The target is a CSD domain-containing protein from Nitrobacteraceae.

Target sequence, whose residues appear without a prefix: MYTGTLVKYLDKRGFGFIAIGAGTDDDRAFFVHISELQKAGVDIPRVGEEFLFDVAEREDGKTRAINLRAL

Starting antibody Fv, numbered sequentially along its heavy (H:) and light (L:) chains: VH: EVQLQQSGPELVQPGASVKISCKTSGYNFTNFMVHWVKQSHGKSLEWIGGIMPKNGRTSYKQSFKDKATLTVDKSSSTAYMELNSLTSEDSAVYYCATDPLRFWGQGTLVTVSA VL: DILLTQSPAILSVSPGERVSFSCRASQSVDQDLHWFQQRINGSPRLLIEYVDLLKSGIPSRFSGSGSGTDFTLTINSVESEDIADYYCQQDKSLPWTFGSGTKLEIK

Structure prediction before any mutation:
């Protein structure tokens, strides 16, 4: 379980990126699909919003944010 | 702090095999693929493949499928790459990286000489 | 495989100049384009992920732009510590690929 901040959101594409560790060497950004944001009760994503989330592997070998909970 | 510590340099004969280790710390090893990258002298970086520690699933670039074997030891949070049937074309620096390529090991020089 | 073409192979500039590195993909990589710096005897260092997300600890003189197939890394005022090779990398499709690199030299 990680805590992170939405740092980028592409409205027309329906996805964005949640980052952890801002200002540290462990700075990571994770793909998040709009459907995960909607499940967390966020209909209009805004950069700066914070979430609890888990990380899961995508089939292309990359990781993504899942099981979001708004803070 | 995320760290990837690779085993030291290898000087090997043609036809031999080598096994490079990549010991990780500072993150949940089982949840992130470990990727391996080759850099020959004076050449660009080339992705070899990746392994998911949770289940051992691997993905390889086609040209490395019969050259490299990726494994992990979850109990020690260590990833391994074995290179077989070495030739001079395998002489390179080999890196491990994770999440997916945010954190890198220091590199392991493999030199194949006659 | 997605080919990443970096141009030019070598950039030679004076300190304080603005410099741009070009990366062109043979097909769309969407936002899955990242930039690495590699100093002599060093490991690759992630500078920018997802086109324009600057990593913590990377100086603000670095920036990225582009989308789809055409991407640019910019240093708005080059410093001597920026002497390095610069690579773009895509992870949209397996196998993941790197560009051939651009070497930055400081006069």
């Amino acid at each position: 379980m990680y805590t992170g901040t939405l740092v980028k959101y592409l409205d027309k594409r329906g996805f964005g990126f949640i980052a952890i560790g801002a200002g540290t060497d462990d700075d990571r950004a994770f793909f998040v699909h709009i459907s995960e944001l909607q499940k967390a009760g966020v209909d209009i994503p805004r950069v700066g919003e914070e979430f609890l989330f888990d990380v899961a592997e995508r089939e292309d070998g990359k990781t993504r944010a899942i099981n979001l909970r708004a803070l | 702090e995320v760290q990837l510590q690779q085993s030291g340099p290898e000087l090997v004969q043609p036809g031999a095999s080598v096994k490079i280790s990549c010991k990780t710390s500072g993150y949940n090893f089982t949840n992130f693929m470990v990727h391996w990258v080759k850099q020959s002298h004076g050449k660009s970086l080339e992705w070899i493949g990746g392994i998911m520690p949770k289940n051992g699933r691997t993905s390889y670039k086609q040209s490395f499928k019969d050259k490299a074997t990726l494994t992990v030891d979850k109990s020690s949070s260590t990833a391994y790459m074995e290179l077989n049937s070495l030739t001079s074309e395998d002489s390179a620096v080999y890196y491990c990286a994770t999440d997916p390529l945010r954190f890198w090991g220091q590199g392991t020089l493999v030199t194949v000489s006659a | 495989d997605i080919l990443l073409t970096q141009s030019p192979a070598i950039l030679s500039v004076s300190p304080g100049e603005r410099v741009s590195f070009s990366c062109r993909a043979s097909q769309s990589v969407d936002q899955d384009l990242h930039w690495f710096q590699q100093r002599i005897n060093g490991s690759p260092r992630l500078l920018i992920e997802y086109v324009d997300l600057l990593k913590s600890g990377i100086p603000s003189r670095f920036s990225g732009s582009g989308s789809g197939t055409d991407f640019t890394l910019t240093i708005n005022s080059v410093e001597s510590e920026d002497i390095a090779d610069y690579y773009c990398q895509q992870d949209k499709s397996l196998p993941w690929t790197f560009g051939s690199g651009t070497k930055l030299e400081i006069k």

Every structure and effect on binding here is a prediction model's guess, presumably reasonable but never measured.

## Candidate 1

Problem: With the starting design as the parent, what does L:Y50→E/L:S56→D do?

Solution: It ranks far worse and has no reliable pose. In the parent, L:Y50 lies against F17 and L:S56 hydrogen-bonds to G23 and D27. Carboxylates plausibly suit neither the aromatic F17 nor the acidic D27.

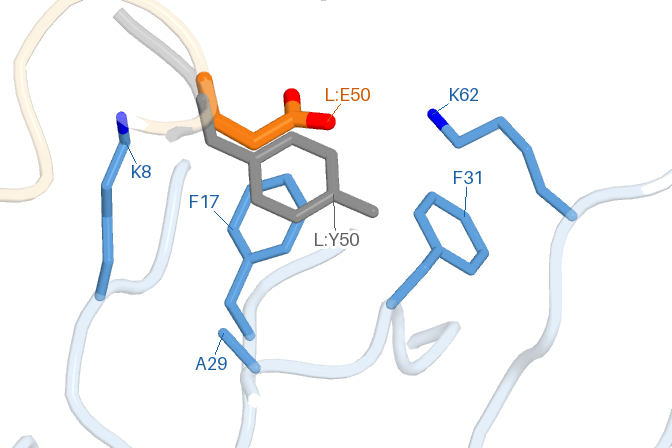
L:Y50→E on the parent's pose near K8 and F17, with the old side chain gray, the new orange and target residues blue. Dashes in these pictures mark polar contacts in a single prediction; the text follows the consensus of the predictions, so the two can differ.

## Candidate 2

Problem: How does L:K55→Y/L:L94→R fare?

Solution: It is predicted to impair binding severely. The original side chains rest against D27 and D60, respectively. Arginine might seem a match for D60, but no dependable pose emerges to support that pairing.

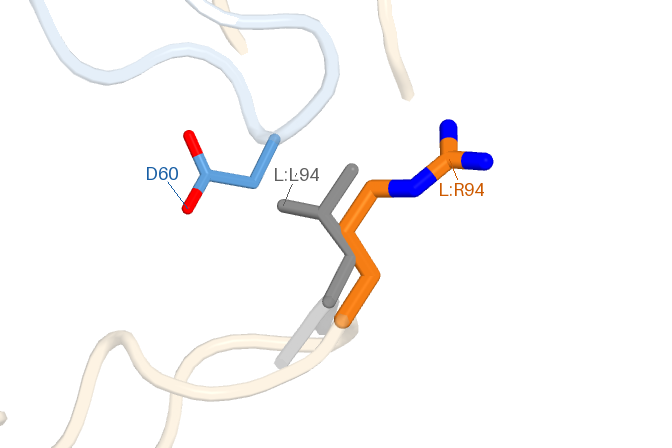
L:L94→R beside D60, on the parent's pose.

## Candidate 3

Problem: What follows from L:Y50→R/L:W96→T?

Solution: A much weaker binder is expected, its placement uncertain. Losing two aromatic rings, one against F17 and the other against G61 and K62, may remove too much packing.

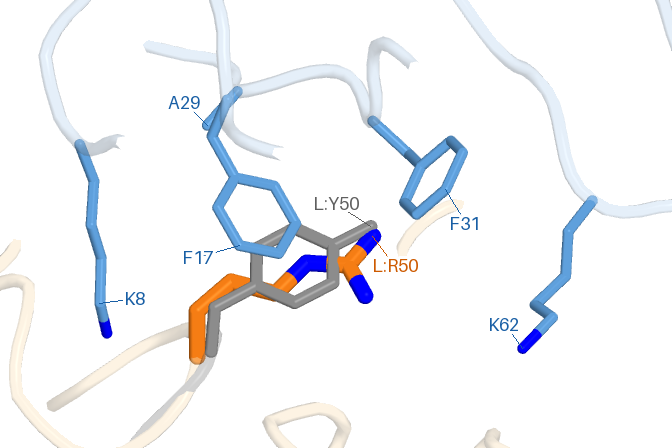
L:Y50→R near K8, F17 and K62.

## Candidate 4

Problem: How does H:M33→Q/L:D91→E compare with the parent?

Solution: It ranks far worse, without a convincing pose. Polar glutamine may spoil methionine's packing against E57 and G61, or the longer glutamate may misalign the salt bridge to K62.

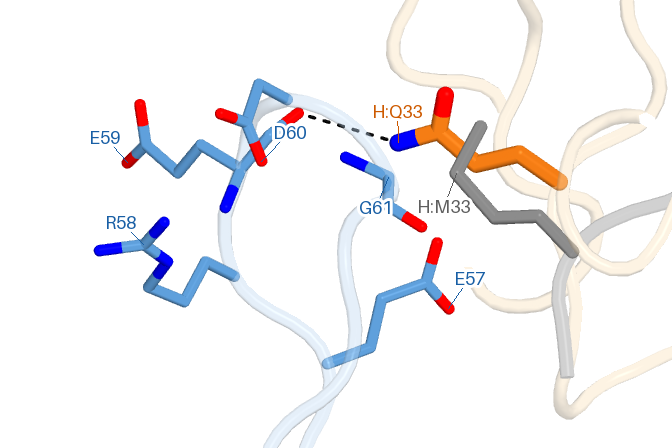
H:M33→Q beside the stretch from E57 to G61.

## Candidate 5

Problem: What is the effect of L:D30→T/L:L53→M?

Solution: Binding is predicted to weaken. Neutral threonine gives up the salt bridge to R13, while methionine keeps leucine's contacts with K8 and F17 but loses V7. Either loss could matter.

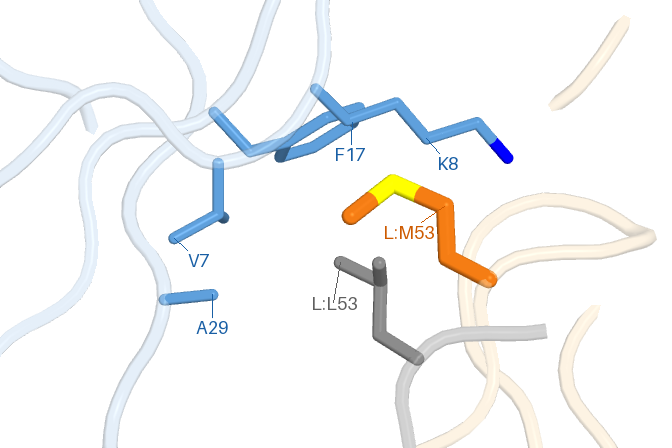
L:L53→M among V7, K8 and F17.

## Candidate 6

Problem: Where does H:F103→Y/L:K55→H rank?

Solution: It ranks worse. Tyrosine only grazes R28, where phenylalanine lies against both D26 and R28. Histidine loses lysine's packing and hydrogen bond with D27, perhaps because it is shorter and mostly uncharged.

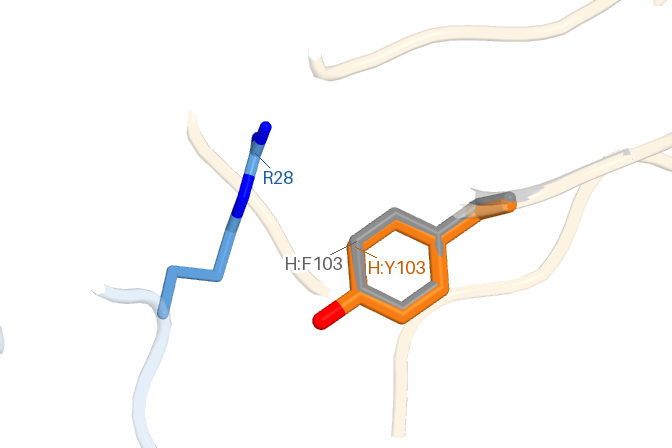
H:F103→Y near R28, with the parent laid onto the new pose.

## Candidate 7

Problem: What happens with H:Y27→D/H:R102→W/L:L53→W?

Solution: The candidate ranks far worse and cannot be placed reliably. Bulky tryptophans may fit poorly where H:R102 meets R28 and A29, or where L:L53 meets V7, K8 and F17. H:Y27 has little contact to lose.

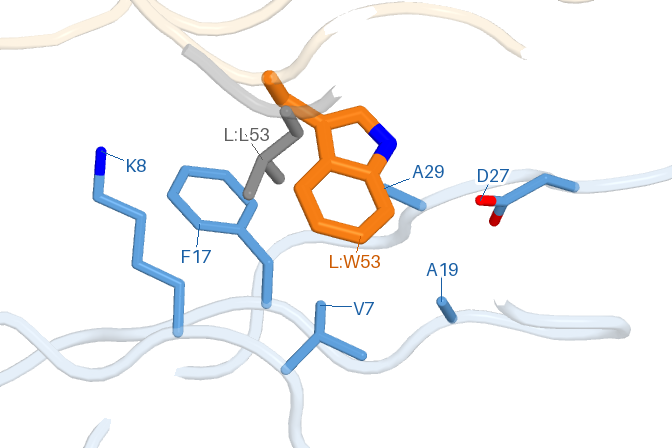
L:L53→W near V7, K8 and F17.

## Candidate 8

Problem: Does H:F32→S/H:R102→K/L:Y50→F help or hurt?

Solution: It is predicted to impair binding, and the pose moves. Serine loses the packing against F30 and T63, lysine trades R28 and A29 for a salt bridge to D27, and L:F50 keeps F17 while its backbone hydrogen bond switches from K8 to R13. The new contacts apparently do not compensate.

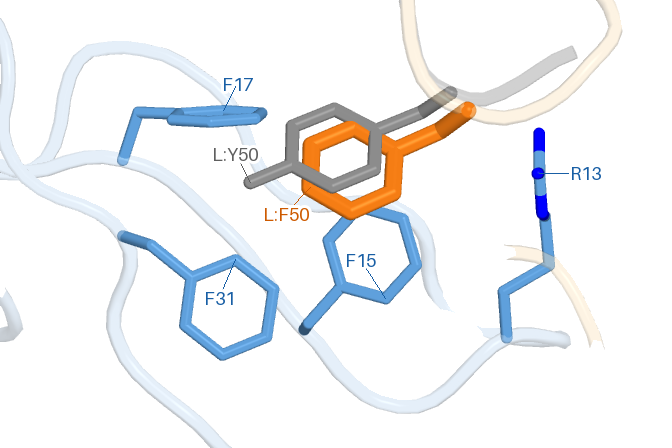
L:Y50→F near R13, F15, F17 and F31, in the new pose.

## Candidate 9

Problem: What comes of H:D99→H/H:R102→E?

Solution: A weaker binder is expected. Both positions let go of R28 as the antibody repositions, and neither finds a lasting partner. Glutamate may be unwelcome near the acidic D25–D27 loop.

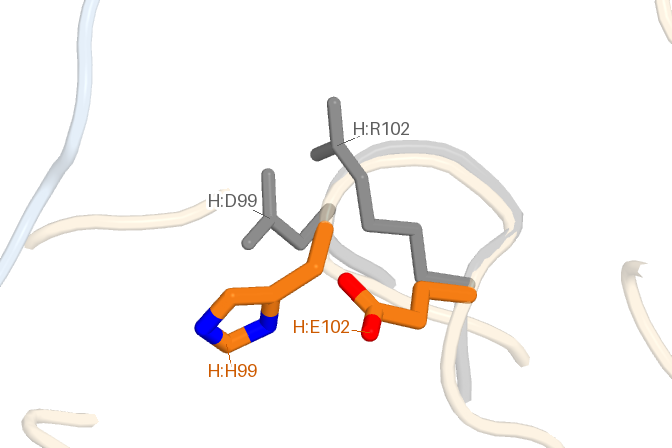
H:D99→H/H:R102→E in the new pose, with no target residue close enough to draw.

## Candidate 10

Problem: How does H:R102→K/L:D32→Q/L:Y50→F perform?

Solution: It ranks far worse, with no trustworthy pose. Two mutations recur from candidate 8. The third removes the charge that pairs L:D32 with K62, a plausible further cost.

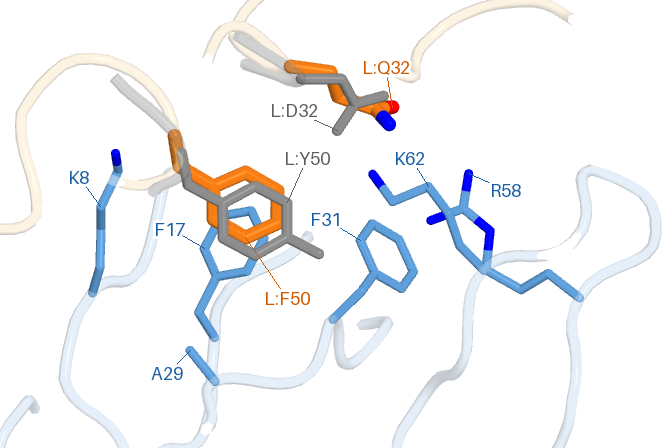
L:D32→Q/L:Y50→F near F17 and K62, on the parent's pose.

## Candidate 11

Problem: What does H:F32→A/L:D52→I change?

Solution: Predicted binding declines. Small alanine loses F30 and T63, and isoleucine exchanges the K8 salt bridge for packing against L10 and R13. The antibody also shifts, making the effects hard to separate.

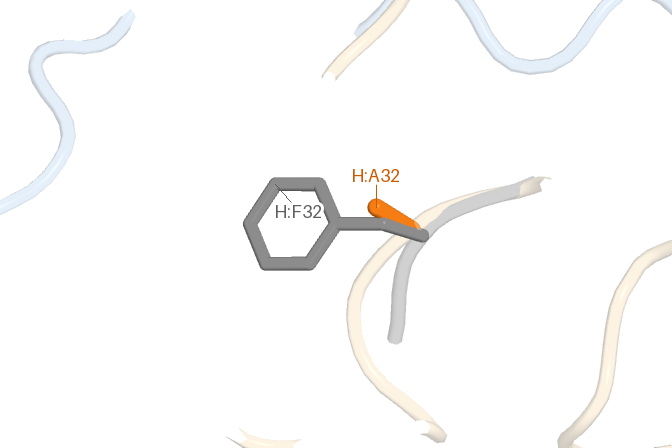
H:F32→A in the new pose, with no target residue within drawing range.

## Candidate 12

Problem: Is H:D99→L/L:L53→F/L:K92→D favored over the parent?

Solution: No, it ranks worse. Leucine cannot form a salt bridge with R28, and L:F53 keeps F17 but leaves V7 and K8 for L10. Position L:92 stays peripheral.

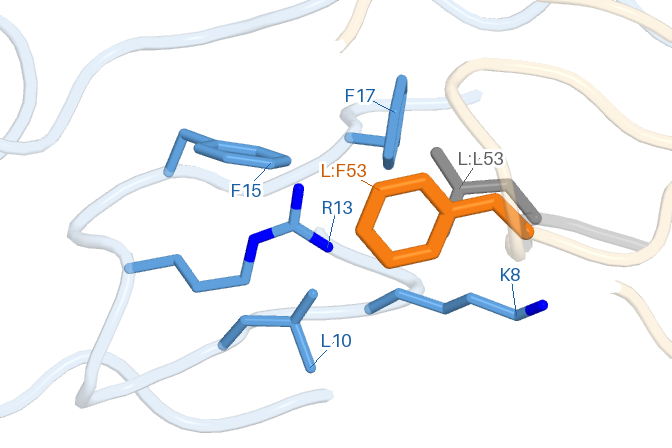
L:L53→F near L10 and F17, in the new pose.

## Candidate 13

Problem: What is predicted for L:D32→T/L:Y50→H?

Solution: Binding is expected to be much weaker, and the pose is unresolved. Threonine lacks the charge to pair with K62, and histidine may cover F17 less well than tyrosine.

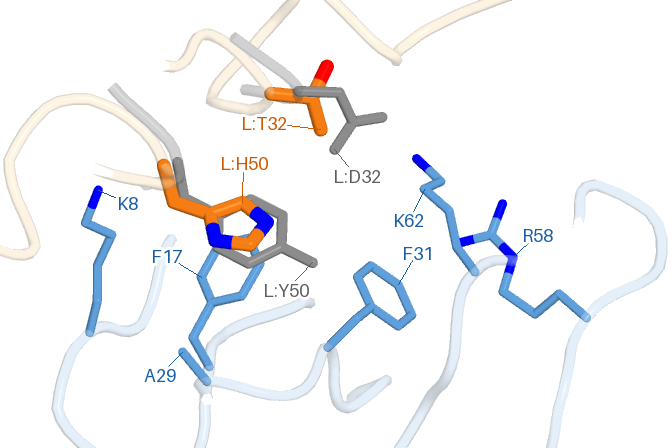
L:D32→T/L:Y50→H near F17 and K62.

## Candidate 14

Problem: How does H:D99→S/L:K55→R turn out?

Solution: It ranks far worse. Serine reduces the R28 salt bridge to a hydrogen bond, while arginine still bonds to the D27 backbone but loses the packing there. These modest changes do not readily explain so large a drop.

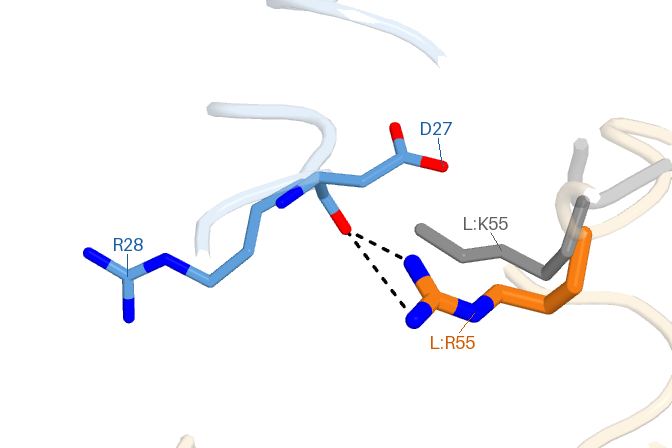
L:K55→R beside D27 and R28.

## Candidate 15

Problem: What results from H:Y27→D/H:D99→K/H:F103→L?

Solution: It is predicted to improve binding and becomes the parent. H:K99 forms a salt bridge with D26 while still touching R28, and H:R102 moves its hydrogen bond from the backbone of A29 to that of D25. Neither H:D27 nor H:L103 holds a steady contact. Positive charge plausibly suits this acidic loop, though no mutation is tested alone.

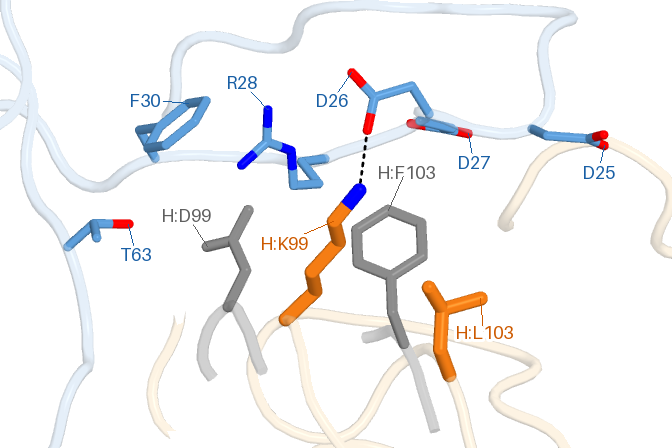
H:D99→K/H:F103→L near D25, D26, D27 and R28.

## Candidate 16

Problem: On this new parent, what does L:L53→F/L:K55→H do?

Solution: It ranks far worse. Phenylalanine keeps leucine's contacts and adds A29, but histidine loses the salt bridge and hydrogen bond to D27. The bridge from H:K99 to D26 also disappears, suggesting a loosened hold on the acidic loop.

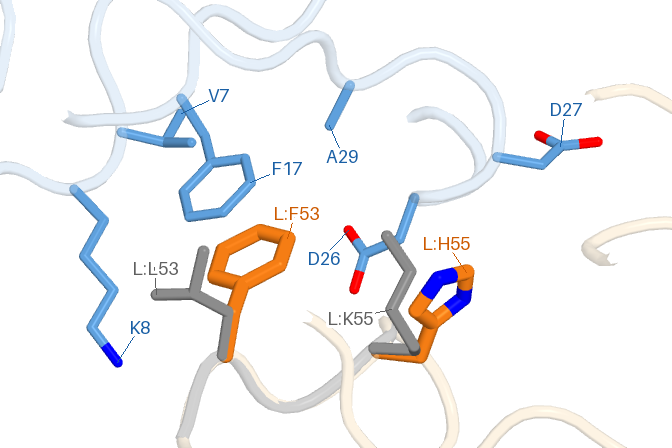
L:L53→F/L:K55→H near F17, D27 and A29, in the new pose.

## Candidate 17

Problem: Where does H:F32→L/L:L53→N stand?

Solution: It is expected to be a far weaker binder. Leucine loses phenylalanine's contact with R28, and asparagine merely brushes K8 and F17, probably being too polar for that patch. H:R102 also loses a salt bridge to D26.

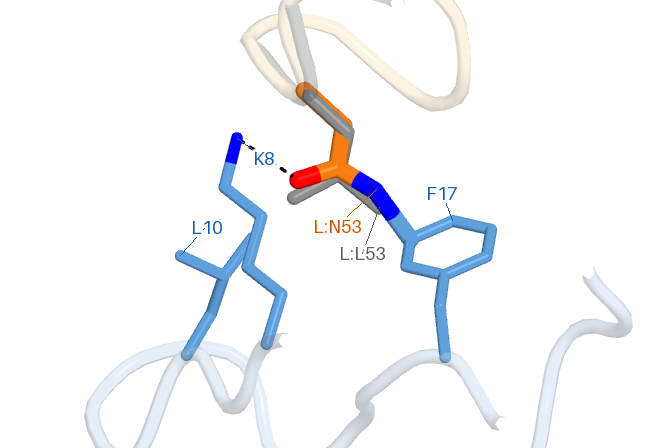
L:L53→N near K8, L10 and F17, in the new pose.

## Candidate 18

Problem: How does H:F32→Q/H:M52→Y fare?

Solution: It ranks better and is kept. Glutamine replaces packing against R28 with a hydrogen bond, and tyrosine adds a hydrogen bond to E57 while preserving the packing there. Polar partners seem to suit these charged residues, although either mutation could carry the gain.

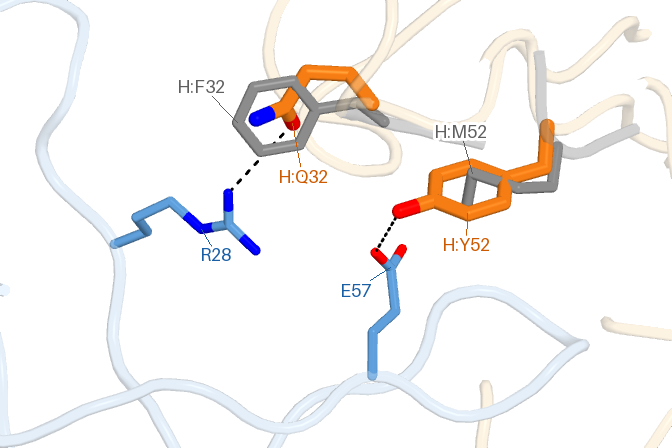
H:F32→Q/H:M52→Y with R28 and E57.

## What this target wants

Candidate 18 is the best overall and ranks far better than the start, with a moderately confident predicted interface. It carries H:Y27→D/H:F32→Q/H:M52→Y/H:D99→K/H:F103→L.

Final sequences: VH: EVQLQQSGPELVQPGASVKISCKTSGDNFTNQMVHWVKQSHGKSLEWIGGIYPKNGRTSYKQSFKDKATLTVDKSSSTAYMELNSLTSEDSAVYYCATKPLRLWGQGTLVTVSA VL: DILLTQSPAILSVSPGERVSFSCRASQSVDQDLHWFQQRINGSPRLLIEYVDLLKSGIPSRFSGSGSGTDFTLTINSVESEDIADYYCQQDKSLPWTFGSGTKLEIK

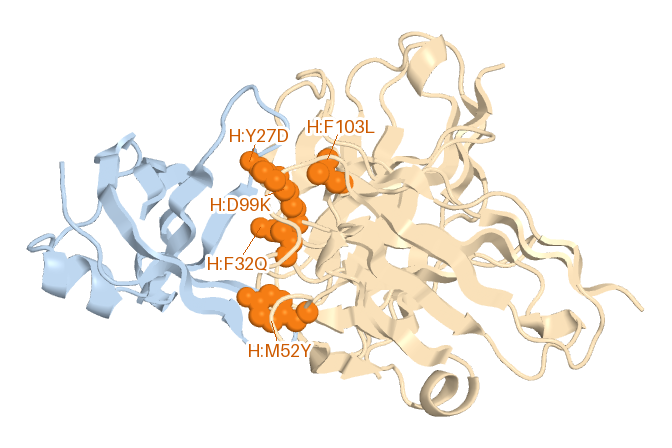
The final complex, with the target pale blue, the binder pale orange and the mutated side chains as orange spheres.

The predictions favor charges matched patch by patch: lysines at H:99 and L:55 for D26 and D27, and aspartates at L:30, L:32 and L:52 for R13, K62 and K8. They also favor hydrogen-bonding side chains, with H:Q32 at R28, H:Y52 at E57, and H:R102 and L:S56 at D27. Around V7, L10, F15 and F17, packing comes from aromatic L:Y50, aliphatic L:L53 and L:Q31.

Every candidate that replaces L:Y50, L:L53, L:K55 or H:R102, or neutralizes one of those light-chain aspartates, ranks worse, even with conservative substitutions. Because the mutations always come in groups, individual blame remains uncertain, but the predictions favor leaving these positions alone and tuning the heavy chain toward D26, R28 and E57.